The target is a bacterial DUF1249 domain-containing protein.

Target sequence: MPHRFDISRIIALLKKNPLTSKVEILTLDEIERRGFYKLRCTLISSKYKLDIKYIKTENDFLYSYQLYANRDVARWDNEPHYPNLRNYPHHYHYKENVSASEFSGEPIEDIKKVFSLVSEIIDSI

Starting minibinder sequence: NDDRKYHERGWDIRYSFFLVLREAEKIFNYLNKKHDNSKKAKKIRKFAEFVIKFVESLKERFKKNSPKMSKGEIKKMFKILRFLRRILIRLLR

Predicted complex (target, then binder):
């Protein structure tokens, strides 16, 4: 569970990134200490989008960072499906494979890692 | 491999959990603001509490079993959640 979840700070961080062309708020739904969030970040190439999702409850925090164009490209998420990977439940889907990811689950920290990796992926295509 | 479509379905069901819990919270907030302690209000509170416990139980079952759940099981879960949400919304009217 991130200690200081702040959707406004997350949106500001996304807008500041040089790869970002546009940030859309698709869902922002909060009550008490619960929240469901869905953002879409259109990248400067306009071909690629990064869909960012969070669900926050008293006991759970789930995230999903999905990079795609016409097809899926990469995804980072923490759904507990791969208990044998290092740094469980964090994992990374790329090129039909699932591997360990070094994410902490803290959105500000992890978004910086996502954009670094997205830059590398886009440059390699 | 349409991995994103399966991932999106999982997030849709989680949002459905969230929506039911949100409606239950609205009921508590409304009744507390009104200081309503009638027999009817007590029954409504008990029902909302039951719904919260039931939905938390479904969340745990989904968390444990989601990779193996059939489309039919997921559809049943959606139907139950939609039904509960509709009931809770009606209780505020």
């Amino acid at each position: 569970m991130p200690h200081r979840f702040d959707i406004s700070r997350i949106i500001a961080l996304l807008k500041k990134n040089p790869l970002t062309s546009k940030v859309e708020i698709l869902t922002l739904d909060e009550i008490e200490r619960r929240g469901f969030y869905k953002l879409r970040c259109t990248l400067i190439s306009s071909k690629y989008k990064l869909d960012i999702k969070y669900i926050k409850t008293e006991n759970d925090f789930l995230y999903s960072y999905q990079l795609y164009a016409n097809r899926d490209v990469a995804r980072w998420d923490n759904e507990p499906h791969y208990p044998n990977l290092r740094n469980y439940p964090h994992h990374y889907h790329y090129k039909e494979n699932v591997s360990a990811s070094e994410f902490s689950g803290e959105p500000i920290e992890d978004i910086k890692k996502v954009f670094s990796l997205v830059s590398e992926i886009i440059d390699s295509i | 491999n349409d991995d994103r479509k399966y991932h999106e379905r999982g997030w849709d069901i989680r949002y459905s959990f969230f929506l039911v819990l949100r409606e239950a919270e609205k009921i508590f907030n409304y009744l507390n603001k009104k200081h309503d302690n009638s027999k009817k209000a007590k029954k409504i509170r008990k029902f909302a509490e039951f719904v919260i416990k039931f939905v938390e139980s479904l969340k745990e079952r989904f968390k444990k079993n989601s990779p193996k759940m059939s489309k039919g099981e997921i559809k049943k879960m959606f139907k139950i959640l939609r039904f509960l949400r509709r009931i809770l919304i009606r209780l505020l009217r």

All structures and binding outcomes here are computed predictions, with no experiment behind them.

Is predicted binding worse or better with R14Q/E56R/K63A? The binder's first-helix R14 rests on target I55 and L62 and forms a salt bridge with E79. On its second helix, E56 grazes target R34, while K63 pairs with target D60 and touches P80.

Far worse, with no reliable bound arrangement. Losing salt bridges and putting arginine near target R34 could both hurt, but this candidate cannot separate them.

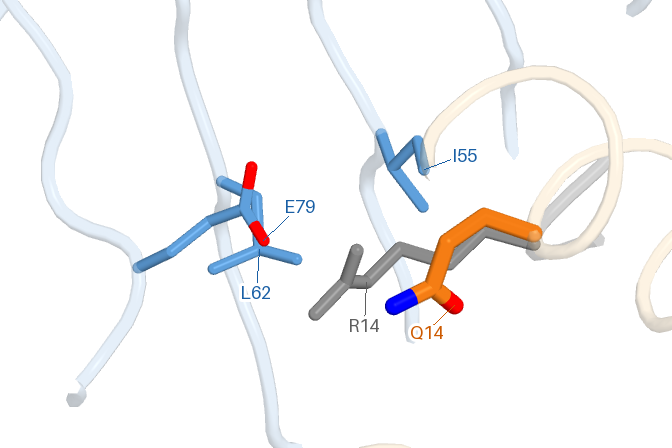
R14Q beside target I55, L62 and E79, with the old side chain gray, the new one orange and target residues blue. Each close-up shows one of several predicted models, with close polar atoms joined by dashes; the discussion ignores those that don't recur across predictions.

Is D3L/L19F/K59E a stronger predicted binder than the starting design? Binder D3 forms a salt bridge with target R75, while L19 and K59 only brush target D29 and T57, respectively.

No, it is predicted to be weaker. Binder E59 pairs with target R34, but L3 only skims target Y82 and V98, and F19 finds no lasting partner. The lost salt bridge and looser packing along the first helix may outweigh the new pairing.

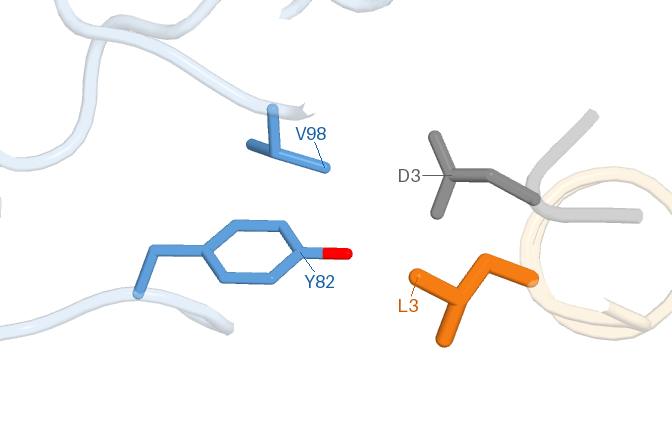
D3L near target Y82 and V98, with the old binder laid onto the new pose.

If I introduce Y15M, does predicted binding go down? Binder Y15 lies against the target's strand residues T27, D29 and F36 and hydrogen-bonds to D29.

Yes, it drops sharply, and the binder has no dependable placement. Methionine is hydrophobic but has neither a flat ring nor a hydroxyl, so this patch probably needs one or both.

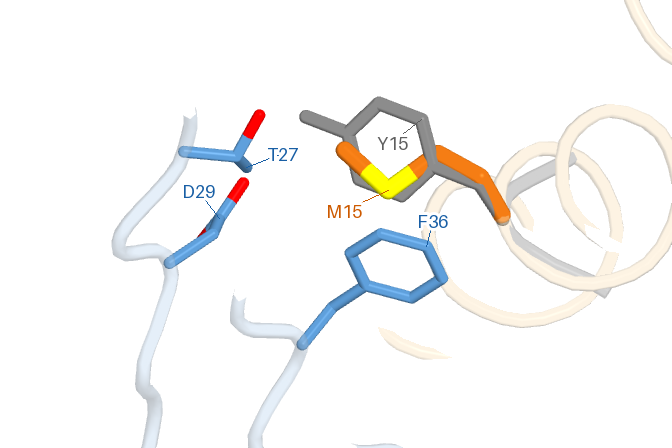
Y15M beside target T27, D29 and F36.

Is L21Y/E25D/K63Y expected to keep, gain or lose binding? Binder L21 grazes target R34. E25 pairs with that arginine and touches target I31, close to the like-charged E32. K63 meets target D60 and P80.

It is likely to keep it, and the starting design stays. Binder Y21 lies against target R34 and D25 retains the salt bridge. Y63 makes only glancing contact, but binder K59 now pairs with target D60, perhaps compensating.

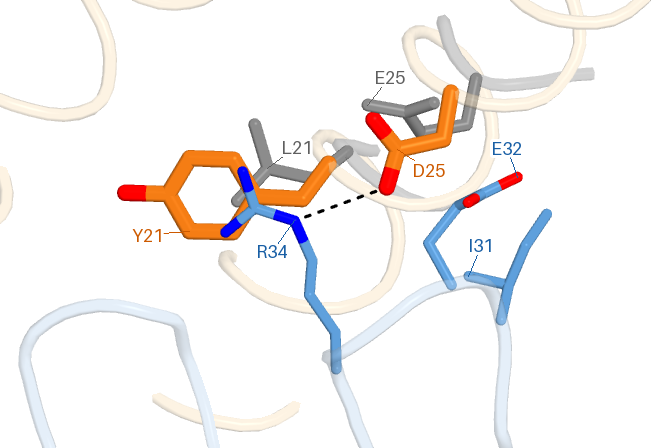
E25D and L21Y beside target I31, E32 and R34.

Is K63F tolerated without loss of predicted affinity? It removes the binder lysine that pairs with target D60 and touches P80.

Yes, and predicted affinity even improves, making this the best design so far. Binder F63 has no persistent target contact, so its own contacts do not explain the gain. The binder may settle differently, since its L21 now rests on target R34 and its K26 on target I31.

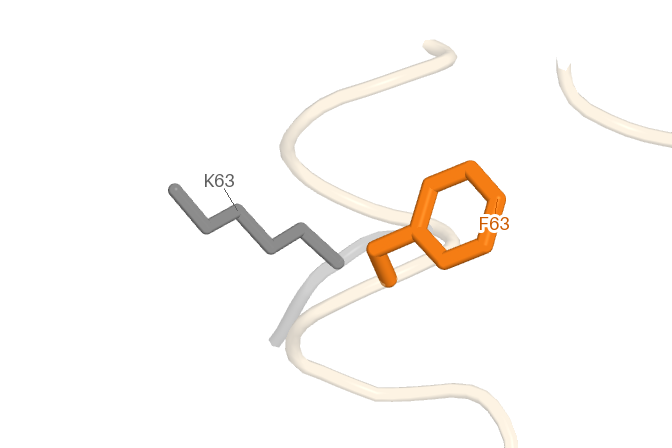
K63F, with the old binder laid onto the new pose and no target residue near enough to draw.

Is modelled binding worse or better with H7F/E8Q/Y15L? Binder H7 hydrogen-bonds to target S64 and E79 and touches R75 and D77. E8 sits near the like-charged target D51, and Y15 covers target T27, D29 and F36.

Far worse, and no convincing complex emerges. Leucine, like methionine, lacks the tyrosine's ring and hydroxyl, which may be explanation enough. Phenylalanine also cannot make the histidine's hydrogen bonds.

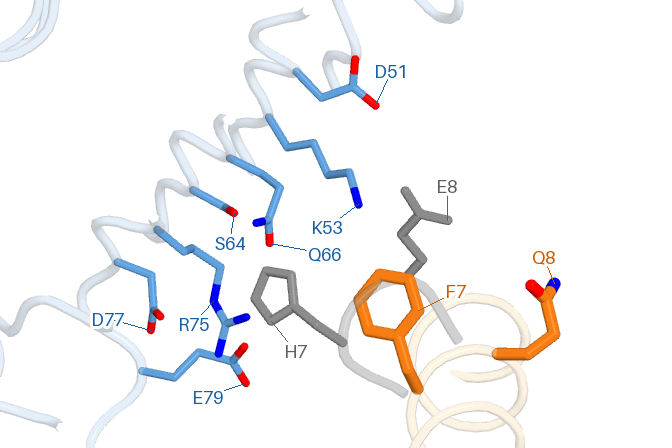
H7F and E8Q, superposed on the earlier pose, near target D51, S64, R75 and E79.

Is E8L/E25N/K26E predicted to bind more strongly than the best design so far? Binder E8 is near target D51, E25 pairs with target R34, and both E25 and K26 touch target I31.

No, predicted binding is much weaker, with no trustworthy pose. Asparagine gives up the salt bridge that aspartate preserved, and E26 adds negative charge near an acidic stretch of the target. Either could contribute, as could E8L.

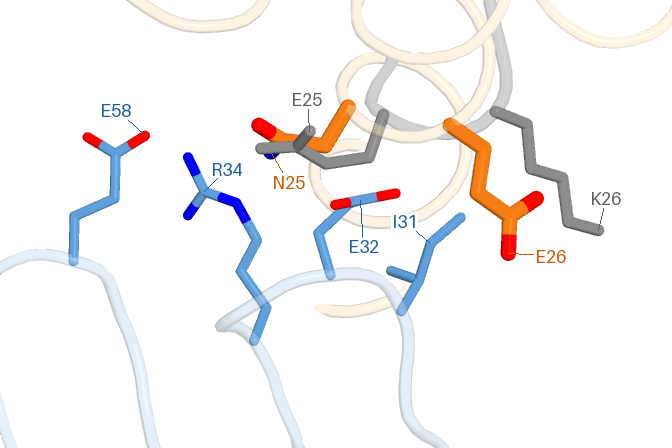
E25N and K26E, superposed on the earlier pose, near target I31, E32, R34 and E58.

If I introduce Y15M now that the binder carries F63, does computed binding go down? Binder Y15 still rests on target T27, D29 and F36 and hydrogen-bonds to D29.

Yes, it falls steeply, and again the binder's placement is uncertain. The same result in both backgrounds suggests that this tyrosine is an anchor.

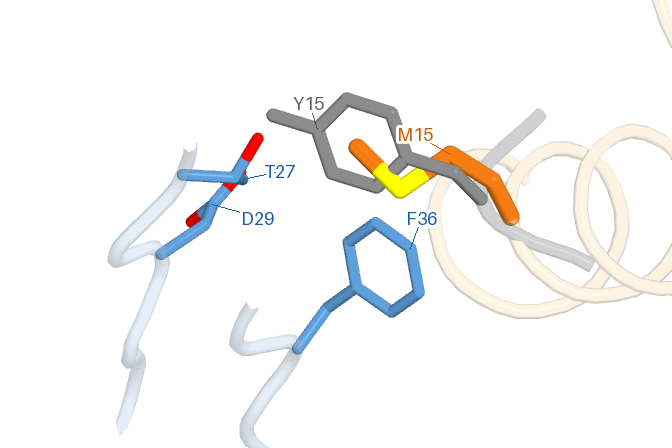
Y15M in the F63 design, beside target T27, D29 and F36.

Should N1D/D3E/P67H keep, gain or lose predicted binding? Binder N1 touches target D72, D3 pairs with target R75 while sitting near D72, and the loop residue P67 has no stable partner.

It is likely to gain binding, and all three replacements carry forward. Binder E3 keeps the salt bridge, and its longer side chain may ease repulsion from target D72. However, D1 lies near target E96, another acid, and H67 makes no consistent contact, so the cause is unclear.

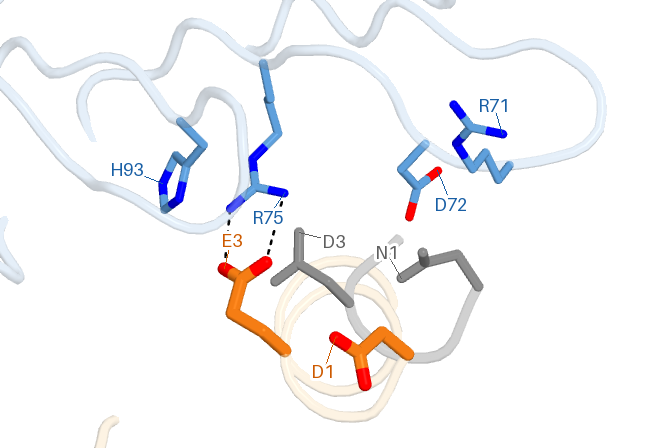
D3E and N1D near target R71, D72, R75 and H93.

Is R14Y/N32D/F63A tolerated without loss of modelled affinity? Binder R14 lies on target I55 and L62 and pairs with E79, while N32 and F63 have no regular contact with the target.

Yes, and modelled affinity rises, giving a new best design so far. Binder Y14 covers target I55 and L62 and hydrogen-bonds to E79, plausibly suiting a hydrophobic patch with an acidic edge. The backbone of A63 hydrogen-bonds to target H81, D32 stays free, and binder F18 extends onto target E30 and I31. No single replacement can take the credit.

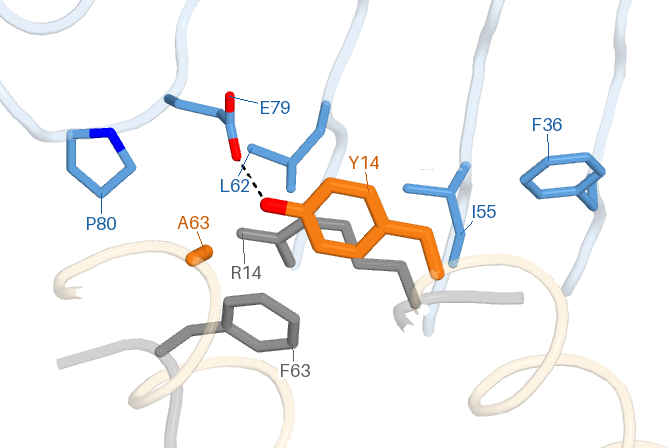
R14Y and F63A beside target F36, I55, L62, E79 and P80.

Is predicted binding worse or better with K59E/A63Q? Binder K59 touches target T57 and pairs with D60, while A63 makes its backbone hydrogen bond to target H81.

Far worse. Binder E59 pairs with target R34 instead, and Q63 hydrogen-bonds to target T57. Meanwhile, binder Y14 loses target E79 and Y15 loses its packing against target D29. The new partnerships may pull the first helix out of position.

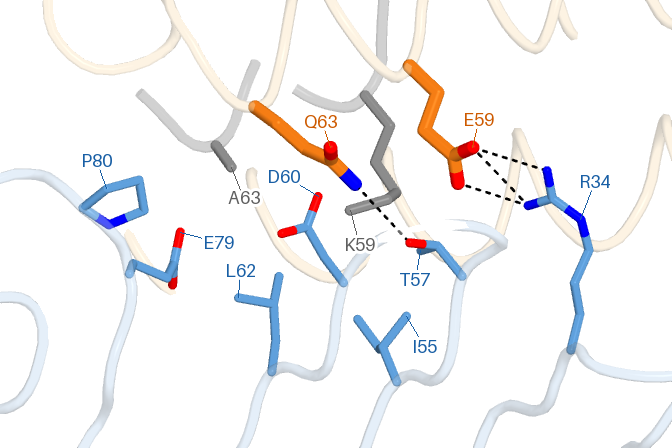
K59E and A63Q near target R34, T57, D60 and P80.

Does Y14S/F18A/E56R make a stronger predicted binder than the best design so far? Binder Y14 contacts target I55, L62 and E79, and F18 spreads over target D29 to I31 and R34 to F36. E56 pairs with target R34 and hydrogen-bonds to T57 and the E58 backbone.

No, it is predicted to be far weaker, without a credible docked structure. Small side chains probably leave the hydrophobic surface uncovered, and R56 may repel target R34.

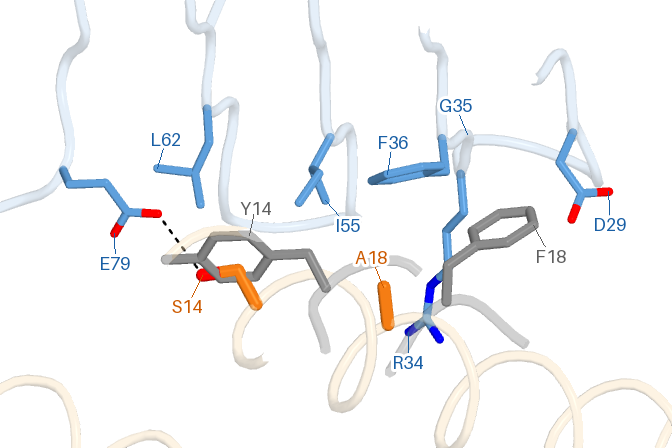
F18A and Y14S beside target D29, R34, F36, I55, L62 and E79.

If I introduce E3V/E8L/Y15L, does expected binding go down? Binder E3 pairs with target R75, E8 neighbors target D51, and Y15 holds target T27, D29 and F36.

Yes, it drops a long way, leaving no well-defined complex. This fits the other losses of binder Y15, although removing the acids at positions 3 and 8 may add to the damage.

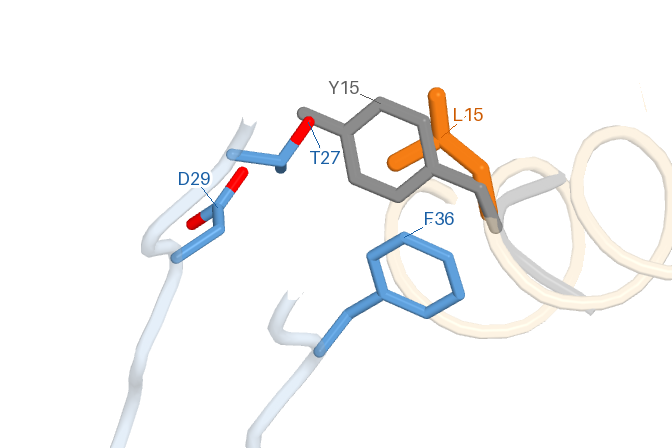
Y15L, superposed on the earlier pose, beside target T27, D29 and F36.

Is G10V/E60R expected to keep, gain or lose binding? Neither G10, in the binder's first helix, nor E60, in its second, consistently touches the target.

It is likely to gain binding, and becomes the best design so far. Binder V10 just reaches target E79, R60 brushes target D60, and E8 gains a salt bridge with target K38. Replacing glycine may stiffen the helix, and a positive charge may suit the neighborhood of target D60, but the light contacts settle neither idea.

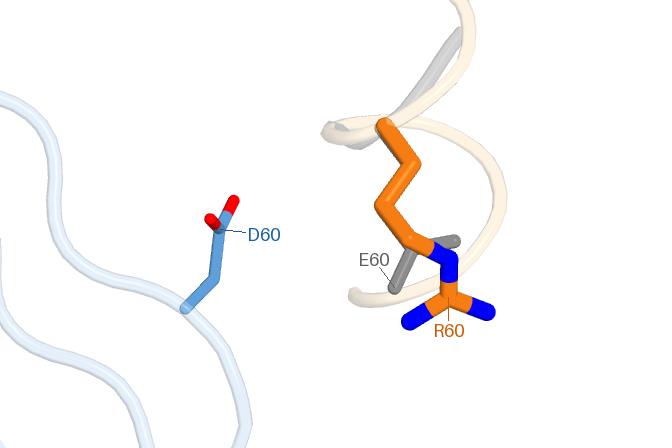
The binder's E60R beside target D60.

Is F28M/S66N tolerated without loss of computed affinity? Binder F28 has no lasting target contact, while the loop residue S66 hydrogen-bonds to target E79 and H81.

Yes, computed affinity is about unchanged, and the replacements are not kept. Binder M28 remains unengaged and N66 bonds only to target E79, suggesting that the bond to H81 is dispensable.

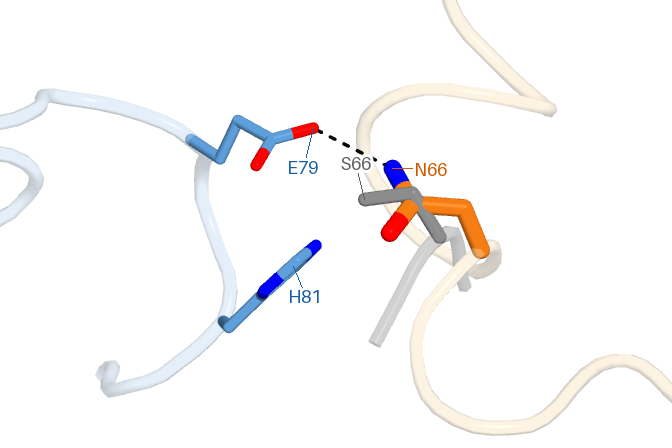
S66N beside target E79 and H81.

Is modelled binding worse or better with H7L/W11L/F18E? Binder H7 hydrogen-bonds to target S64 and touches R75. W11 lies across target F36, K53 to I55 and L62 to S64, and F18 covers the surface around target D29 and F36.

Far worse, with no reliable fit to the target. Leucine probably cannot fill the tryptophan's space or replace the histidine's hydrogen bond, and E18 would put an acid beside target D29. Their separate costs are unknown.

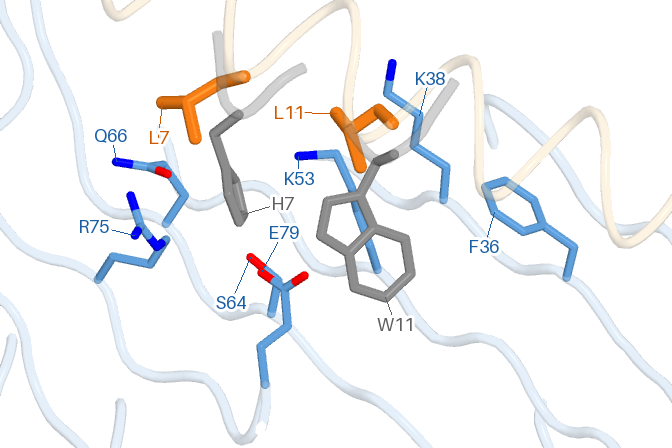
W11L and H7L, superposed on the earlier pose, near target F36, K53, S64 and R75.

Is Y14H/I52V a stronger predicted binder than the best design so far? Binder Y14 covers target I55 and L62 and hydrogen-bonds to E79, while I52 grazes target R34.

No, it is predicted to be much weaker. Binder H14 keeps the hydrogen bond and target L62 but loses I55, which suggests that hydrophobic coverage matters here. V52 also withdraws from the target, and binder E56 loses its bond to target T57, so histidine may not be solely responsible.

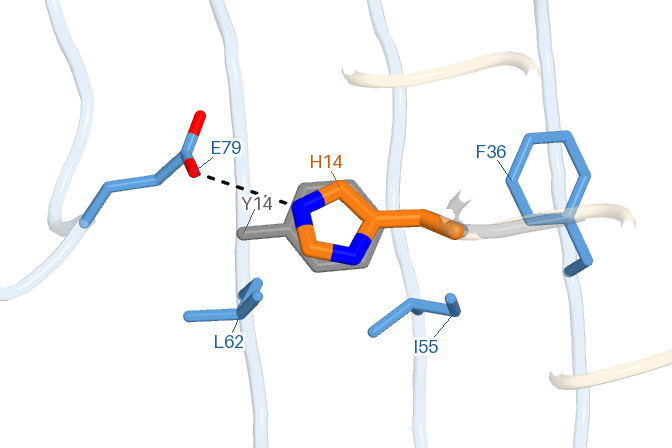
Y14H beside target F36, I55, L62 and E79.

If I introduce K59F/R86K, does predicted binding go down? Binder K59 touches target T57 and pairs with D60, while R86, on the third helix, has no sustained target contact.

No, predicted binding holds roughly steady, and the candidate is not adopted. Binder F59 rests on target I55, T57, D60 and L62, R60 takes over the salt bridge, and K86 stays clear. These gains may offset the loss of the lysine's pairing and of binder E56's bond to target T57.

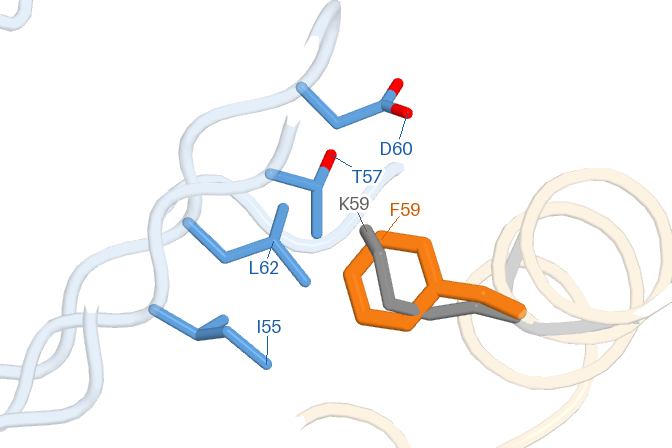
K59F beside target I55, T57, D60 and L62.

The best design overall is the G10V/E60R candidate, which differs from the start by N1D/D3E/G10V/R14Y/N32D/E60R/K63A/P67H. It has a confidently modelled interface and is predicted to bind far better than the starting design.

Final sequence: DDERKYHERVWDIYYSFFLVLREAEKIFNYLDKKHDNSKKAKKIRKFAEFVIKFVESLKRRFAKNSHKMSKGEIKKMFKILRFLRRILIRLLR

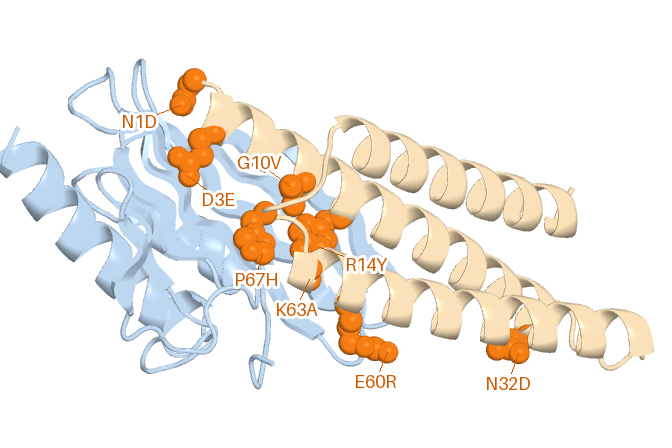
The final complex, with the target pale blue, the binder pale orange and side chains that differ from the start as orange spheres.

The predictions favor a helix that lays large aromatic side chains across the target's strands. Binder Y15 has the clearest support, packing on target T27 and F36 and hydrogen-bonding to D29. W11 and F18 flank target F36, and Y14 covers target I55 and L62 while bonding to E79. Shrinking these three accompanies large predicted losses, though always alongside other replacements.

Around this core, the predictions favor keeping a hydrogen-bonding H7 by target S64 and acids at binder positions 3, 8, 25 and 56, near target R75, K38 and R34. They also favor a positive charge from binder position 59 or 60 near target D60, while position 63 needs no charge and can be small. They weigh against replacing Y15 with an aliphatic residue and, less certainly, against arginine at binder position 56 or glutamate at 59, even when that glutamate forms a new salt bridge.